The target is an XRE family transcriptional regulator from Eubacteriales: MKAKYIGERITELRLKMEVSEYQMSYDLGHNKNYIRAITSGRSLPSVTGLFDIIDYFGLTPSEFFDTDYWNDMSEDL

The starting binder is a nanobody (VHH): QVQLVESGGGLVQAGGSLRLSCAASGSIFSDPVTGWYRQAPGKQRELVAAIFRSGRINYADSVKGRFTLSRDNAKNTVYLQMNSLKPEDTAVYYCNVNRLYPYWGQGTQVTVSS

Structure prediction before any mutation:
């Protein structure tokens, strides 16, 4: 599912930074459960929230989505 | 190739002010600028202030109301104005543009004496 991509990509990138979901939520200026709610699939970020998350990692939007998993998923459609 | 040069640190008494500068070679501050970090001896590097492409700024709770982050894209420069400084603010301060594969320079030492 394309919606699950967002949570899984966040988890992958967060682990590379060695930052907890709790700390990432505060770094973004949100409550402590913000990132966990997204990565658990309970919620999706707003469009603005997604771009802030991408900015947090220092990526462009294209870099956030330029993965084999995403590109293979899009080609199947 | 991007180089980040931090400057403006120094020794200051508690209650004083400092203004840190981060100059970048190239046009990198039109892209995802992360802002300022600090690291005290024996502690992990922590985020002090971040600015997003939208212009939204988030500050660490410990510095809210005392520190102000600003960006001048025309000069490729990010500033951190630090007011009402406390001994707890003593650290090496770093700016950074890419959090995943961070480029960390020498930083600039800030020492706040009581």
């Amino acid at each position: 599912m394309k919606a699950k991509y967002i949570g899984e990509r966040i988890t992958e990138l967060r682990l590379k930074m060695e930052v907890s979901e709790y700390q990432m939520s505060y770094d973004l200026g949100h409550n402590k459960n913000y990132i966990r709610a997204i990565t658990s699939g309970r919620s999706l970020p707003s469009v603005t929230g997604l771009f802030d998350i991408i900015d947090y990692f220092g990526l462009t939007p294209s870099e956030f989505f330029d993965t084999d998993y995403w590109n293979d998923m899009s080609e199947d459609l | 190739q991007v180089q980040l040069v931090e400057s403006g640190g120094g020794l200051v008494q508690a209650g004083g002010s400092l203004r840190l500068s981060c100059a970048a070679s190239g046009s990198i501050f039109s892209d995802p600028v992360t802002g300022w970090y600090r690291q005290a001896p024996g502690k992990q590097r922590e985020l002090v202030a971040a600015i997003f492409r939208s212009g939204r700024i988030n500050y660490a709770d410990s510095v809210k109301g005392r520190f102000t982050l600003s960006r001048d894209n025309a000069k490729n420069t990010v500033y951190l104005q630090m007011n009402s400084l406390k001994p707890e603010d003593t650290a090496v301060y770093y700016c950074n543009v890419n959090r995943l594969y961070p480029y960390w320079g020498q930083g600039t030492q800030v020492t706040v004496s009581s």

The site is mostly helical, mixing acidic target residues (D27, D52, D55, E63) with hydrophobic ones (M17, L28, Y56, F57) and loop segments at G29 and G58–L59. Numbering runs sequentially along each chain, with no antibody scheme. Every structure and binding verdict here comes from computation, not experiment. Each mutant is compared with the parent, meaning the best binder so far.

R56K changes a CDR2 arginine that forms a salt bridge with target D52 and hydrogen-bonds to the target L28 backbone. Predicted binding is weaker, so R56 stays. The mutant has no reliable pose to inspect, but positive charge alone seems insufficient here in the starting design.

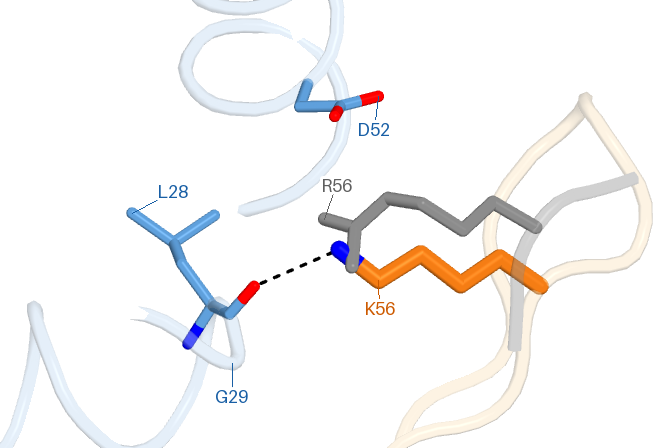
R56K, with the old side chain in gray, the new one in orange, and target L28, G29 and D52 in blue. Here and below, any dashes link polar atoms that lie close in one sampled model; the description keeps to bonds found in a majority of the models.

T34M+R56M+R99M+L100Y replaces that arginine again, along with T34, which grazes target D55, and two CDR3 residues. R99 rests on target M17 and Y56, and L100 on target L13, M17, F57 and L59. The result is a large predicted loss. The binder cannot be placed with confidence; removing two positive charges near an acidic surface may contribute, but no change is isolated.

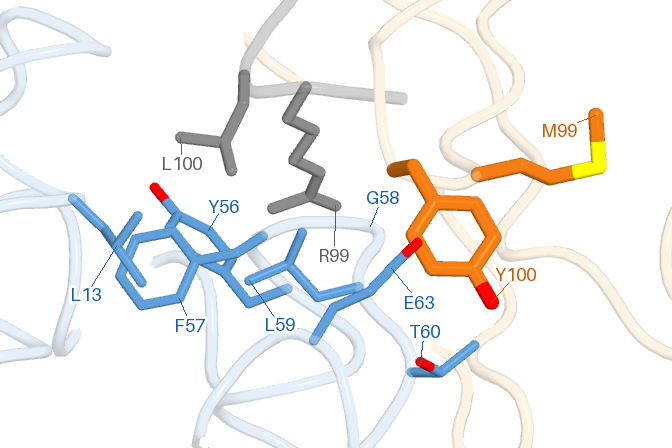
L100Y and R99M overlaid on the parent's pose, near target L13, Y56, F57, L59 and E63.

R53H+N98Y+R99W+L100I alters the same CDR3 pair, plus N98, at the edge of target F57 and G58, and R53 in CDR2. R53 holds target D55 through packing, a salt bridge and a backbone hydrogen bond, and also bonds to the target L59 backbone. Computed binding goes down sharply. With an uncertain pose and four changes, the cause stays open.

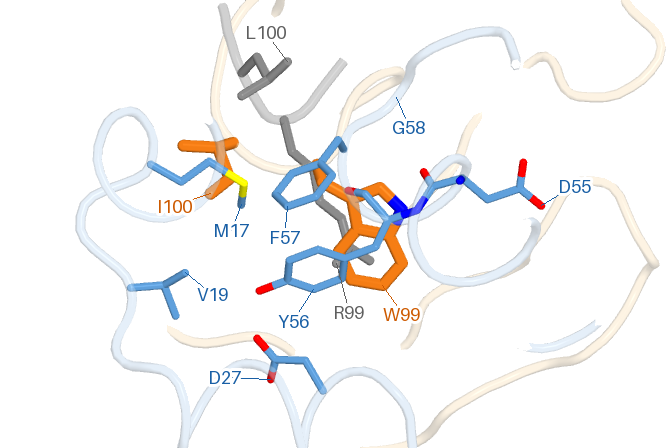
L100I and R99W overlaid on the parent's pose, near target M17, Y56 and F57.

R53L alone swaps that partner of target D55 for a hydrophobic residue. Predicted affinity decreases greatly, and no convincing pose emerges. Leucine offers neither charge nor side-chain hydrogen bonds, which this parent probably depends on.

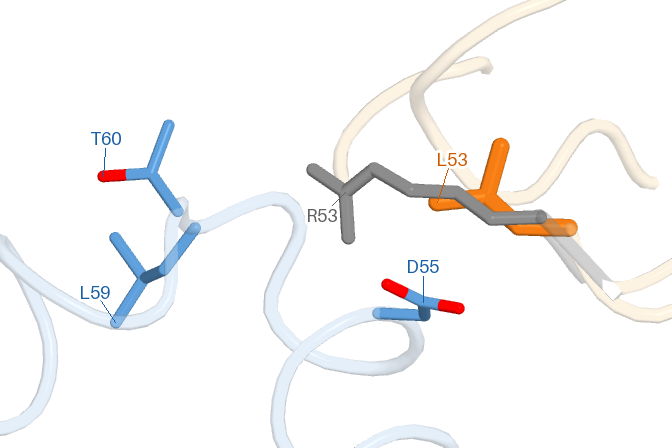
R53L beside target D55, L59 and T60.

P102R changes a CDR3 proline that has no consistent contact with the target. It brings a large predicted gain and becomes the parent. R102 lies against target M17 and forms a salt bridge with target D27, a plausible fit for arginine's aliphatic stem and charged tip. The surrounding interface shifts too: framework Y37 now packs against and hydrogen-bonds to target D27, and binder N58 meets target G29. Meanwhile, binder F52 loses its packing against target D55, R53 its backbone bond to that residue, and L100 its contact with target L13.

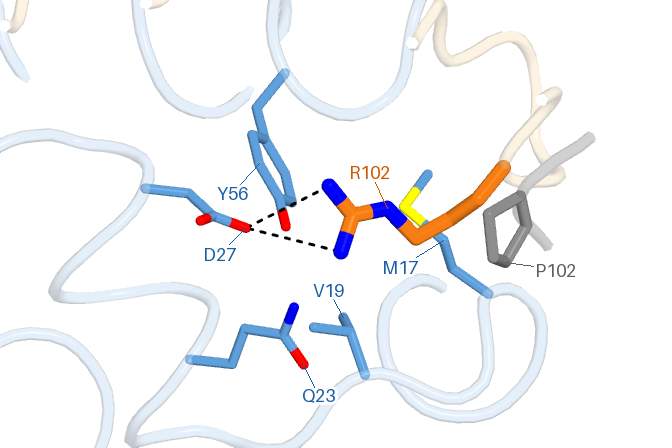
P102R, with the old binder overlaid on the new pose, near target M17, V19, Q23, D27 and Y56.

L100F enlarges a residue that now sits against target L59 and shares a backbone-to-backbone hydrogen bond with target F57. Predicted binding is much weaker, so the parent keeps leucine. There is no trustworthy pose, though the ring may be hard to accommodate in this particular background.

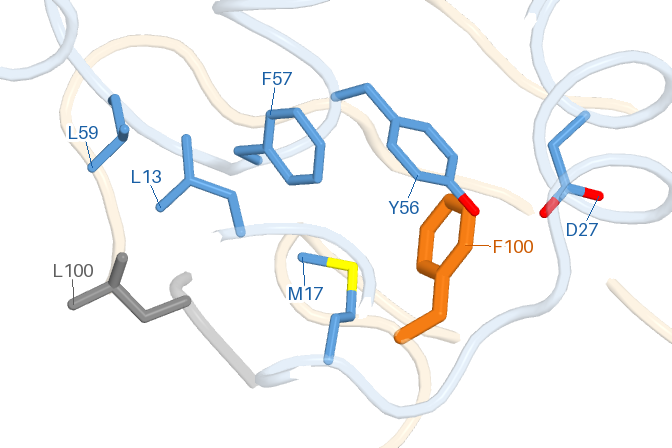
L100F overlaid on the parent's pose, among target L13, M17, F57 and L59.

Y101V trims a CDR3 tyrosine that only brushes target K16 and M17. Computed binding goes up, and the change is carried forward. Valine brushes the same pair, while binder R99 stops packing against target G58. These contacts do not explain the gain.

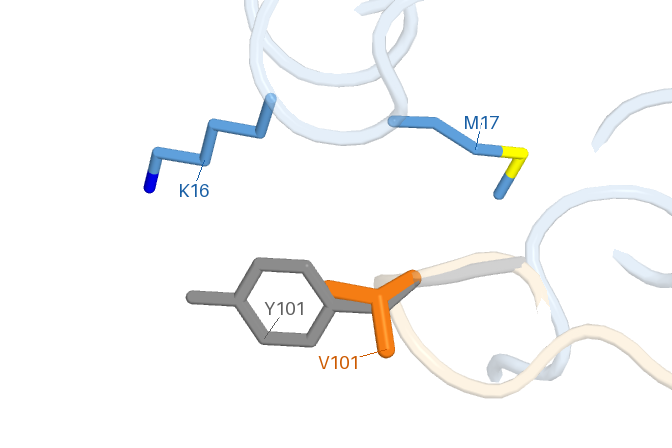
Y101V next to target K16 and M17.

V33Y puts a larger side chain where CDR1 leans on target D55. Predicted affinity is essentially unchanged, and the parent stays. The tyrosine contacts target Y56 instead, and binder R53 recovers its salt bridge to target D55 and its bond to the target L59 backbone. Extra contacts evidently need not add up to a better prediction.

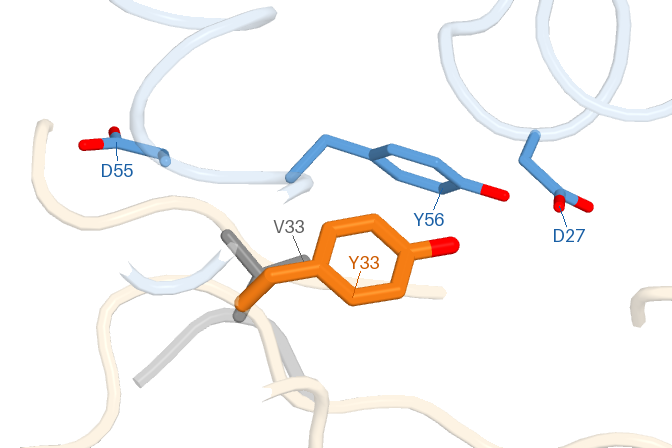
V33Y with target D27, D55 and Y56.

P32L+V33Y+R53P+L100F combines two earlier changes with two new ones. In the parent, P32 has no lasting contact, V33 and R53 touch target D55, and L100 engages target F57 and L59. Predicted binding is stronger, making this the parent. L32 reaches target G58, Y33 meets target Y56, P53 stays against target D55, and F100 keeps leucine's contacts, while binder N58 loses its packing against target G29.

No single change can take the credit. Still, L100F alone and the replacement of R53 by leucine each give large predicted losses in earlier parents, so what these positions accept appears to depend on the rest of the binder.

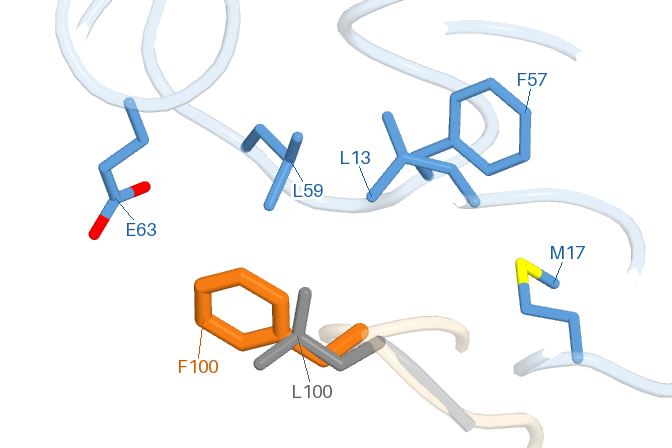
L100F among target L13, M17, F57, L59 and E63.

R99P removes an arginine that by now forms a salt bridge with target E63 and a hydrogen bond to the target G58 backbone. A large predicted loss follows. Proline merely grazes target F57, and binder L32 leaves target G58, although Y33 gains a bond to the target D27 backbone. The missing polar contacts are a likely cause, and proline may also distort CDR3.

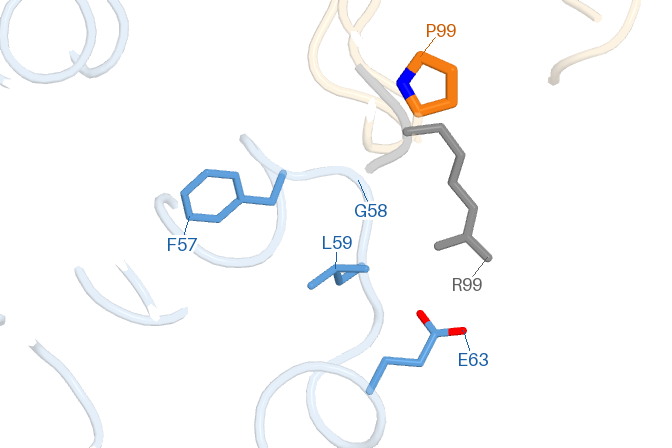
R99P near target F57, G58, L59 and E63.

L32Y+Y33V+P53T+R56S changes the residues touching target G58, Y56, D55 and the L28/D52 pair, respectively. Computed binding goes down a long way. Y32 still meets target G58, V33 and T53 both contact target D55, with T53 adding hydrogen bonds, and framework L47 picks up target D27. S56 makes no stable contact. Losing the ring against target Y56 or the bridge to target D52 could matter, but this mutant cannot separate the causes.

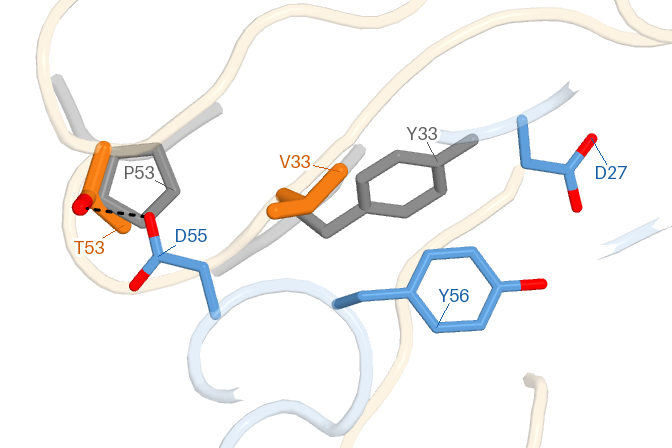
Y33V and P53T with target D27, D55 and Y56.

F52I+R56T+N58Y+R102E involves F52 and R56, both on target L28 and D52; N58, bonded to the backbone of target Y26 and D27; and R102, on target M17 and D27. Predicted affinity decreases steeply. No dependable pose is found. Glutamate could be repelled by target D27, though the three CDR2 changes may matter as much.

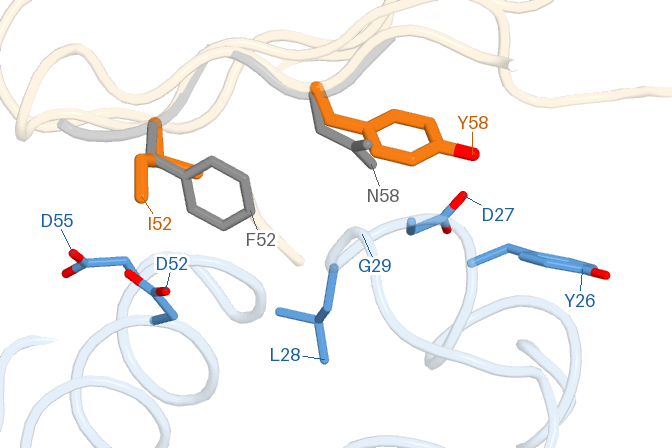
F52I and N58Y overlaid on the parent's pose, near target Y26, D27, L28 and D52.

R56S by itself replaces the arginine linked to target D52 and the L28 backbone. Computed binding holds about level, and the parent is retained. Serine has no persistent contact, while binder Y33 gains a hydrogen bond to the target D27 backbone. Given the earlier R56K result, the interface seems to have become less reliant on this arginine. It also follows that R56S alone does not explain the predicted loss of L32Y+Y33V+P53T+R56S.

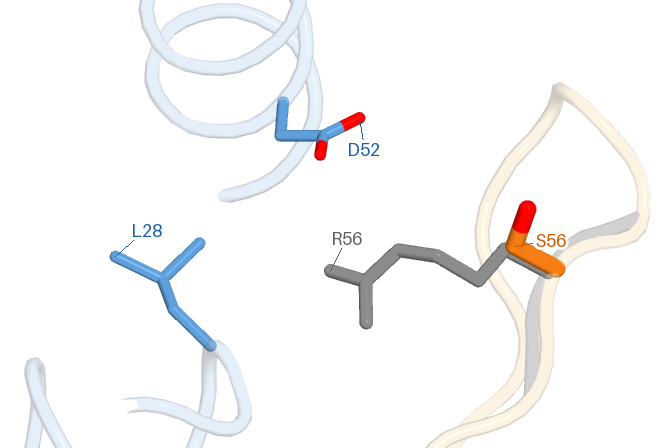
R56S beside target L28 and D52.

R56N+R99V+V101T+R102D replaces the arginines paired with target D52, E63 and D27, plus the valine skimming target K16 and M17. Predicted binding is far weaker. The pose is unresolved, but removing three positive charges and adding a negative one probably suits this acidic site poorly.

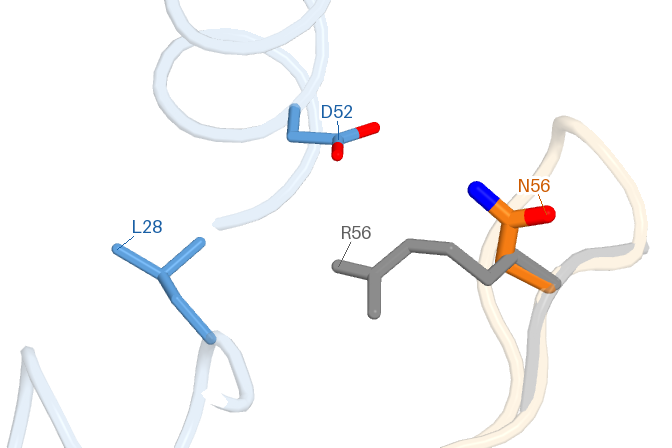
R56N overlaid on the parent's pose, beside target L28 and D52.

I28T changes a CDR1 residue with no regular target contact. There is no appreciable predicted gain or loss, so I28 stays. Threonine does not engage the target either, which likely explains the indifference.

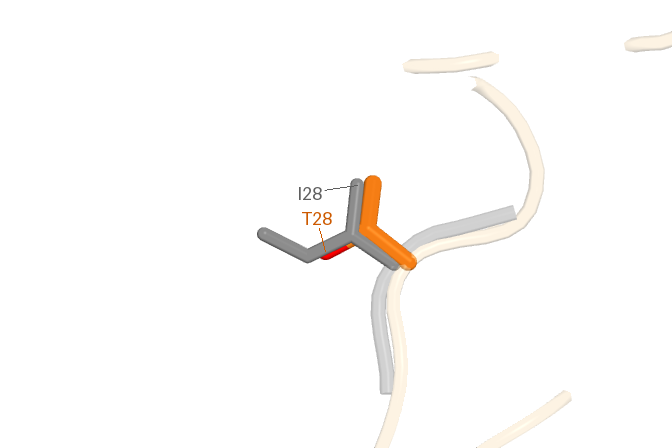
I28T, with no target residue near enough to draw.

R102F exchanges the arginine on target M17 and D27 for an aromatic ring. Predicted affinity stays about the same, and R102 is kept. Phenylalanine gives up the salt bridge but nestles against target M17, V19 and Y56, suggesting that broader hydrophobic packing can stand in for the charge pair.

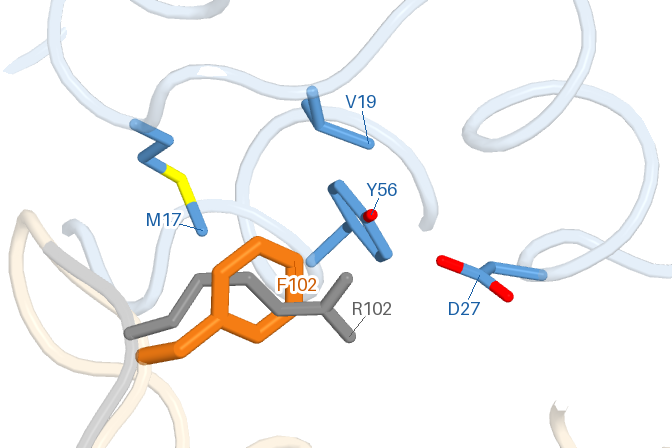
R102F with target M17, V19, D27 and Y56.

The best design overall carries P32L+V33Y+R53P+L100F+Y101V+P102R, with a confidently modelled interface and much stronger predicted binding than the start: QVQLVESGGGLVQAGGSLRLSCAASGSIFSDLYTGWYRQAPGKQRELVAAIFPSGRINYADSVKGRFTLSRDNAKNTVYLQMNSLKPEDTAVYYCNVNRFVRYWGQGTQVTVSS

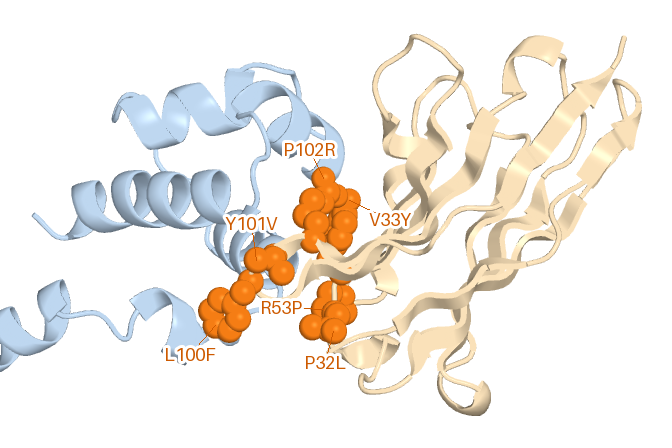
The whole final complex, with the target in pale blue, the binder in pale orange and side chains that differ from the start as orange spheres.

For this target, the predictions favor a CDR3 that pairs hydrophobic packing with positive charge. Binder position 102 does well with a large side chain on target M17, either arginine reaching target D27 or phenylalanine reaching target V19 and Y56. Arginine suits 99, facing target E63, and valine is preferred to tyrosine at 101. Position 100 supplies a backbone bond to target F57 and a hydrophobic side chain for target L59, with phenylalanine accepted only alongside other changes.

Elsewhere, the favored design places binder Y37 on target D27, F52 on target L28 and D52, and N58 on the target Y26–D27 backbone, though none is tested alone. Binder L32, Y33 and P53 cover target G58, Y56 and D55 and are supported only as part of a combination. The binder arginines at 53 and 56 appear important in the starting interface and more replaceable later. The predictions argue against proline at 99, and against combinations that strip several arginines while putting an acidic residue at 102.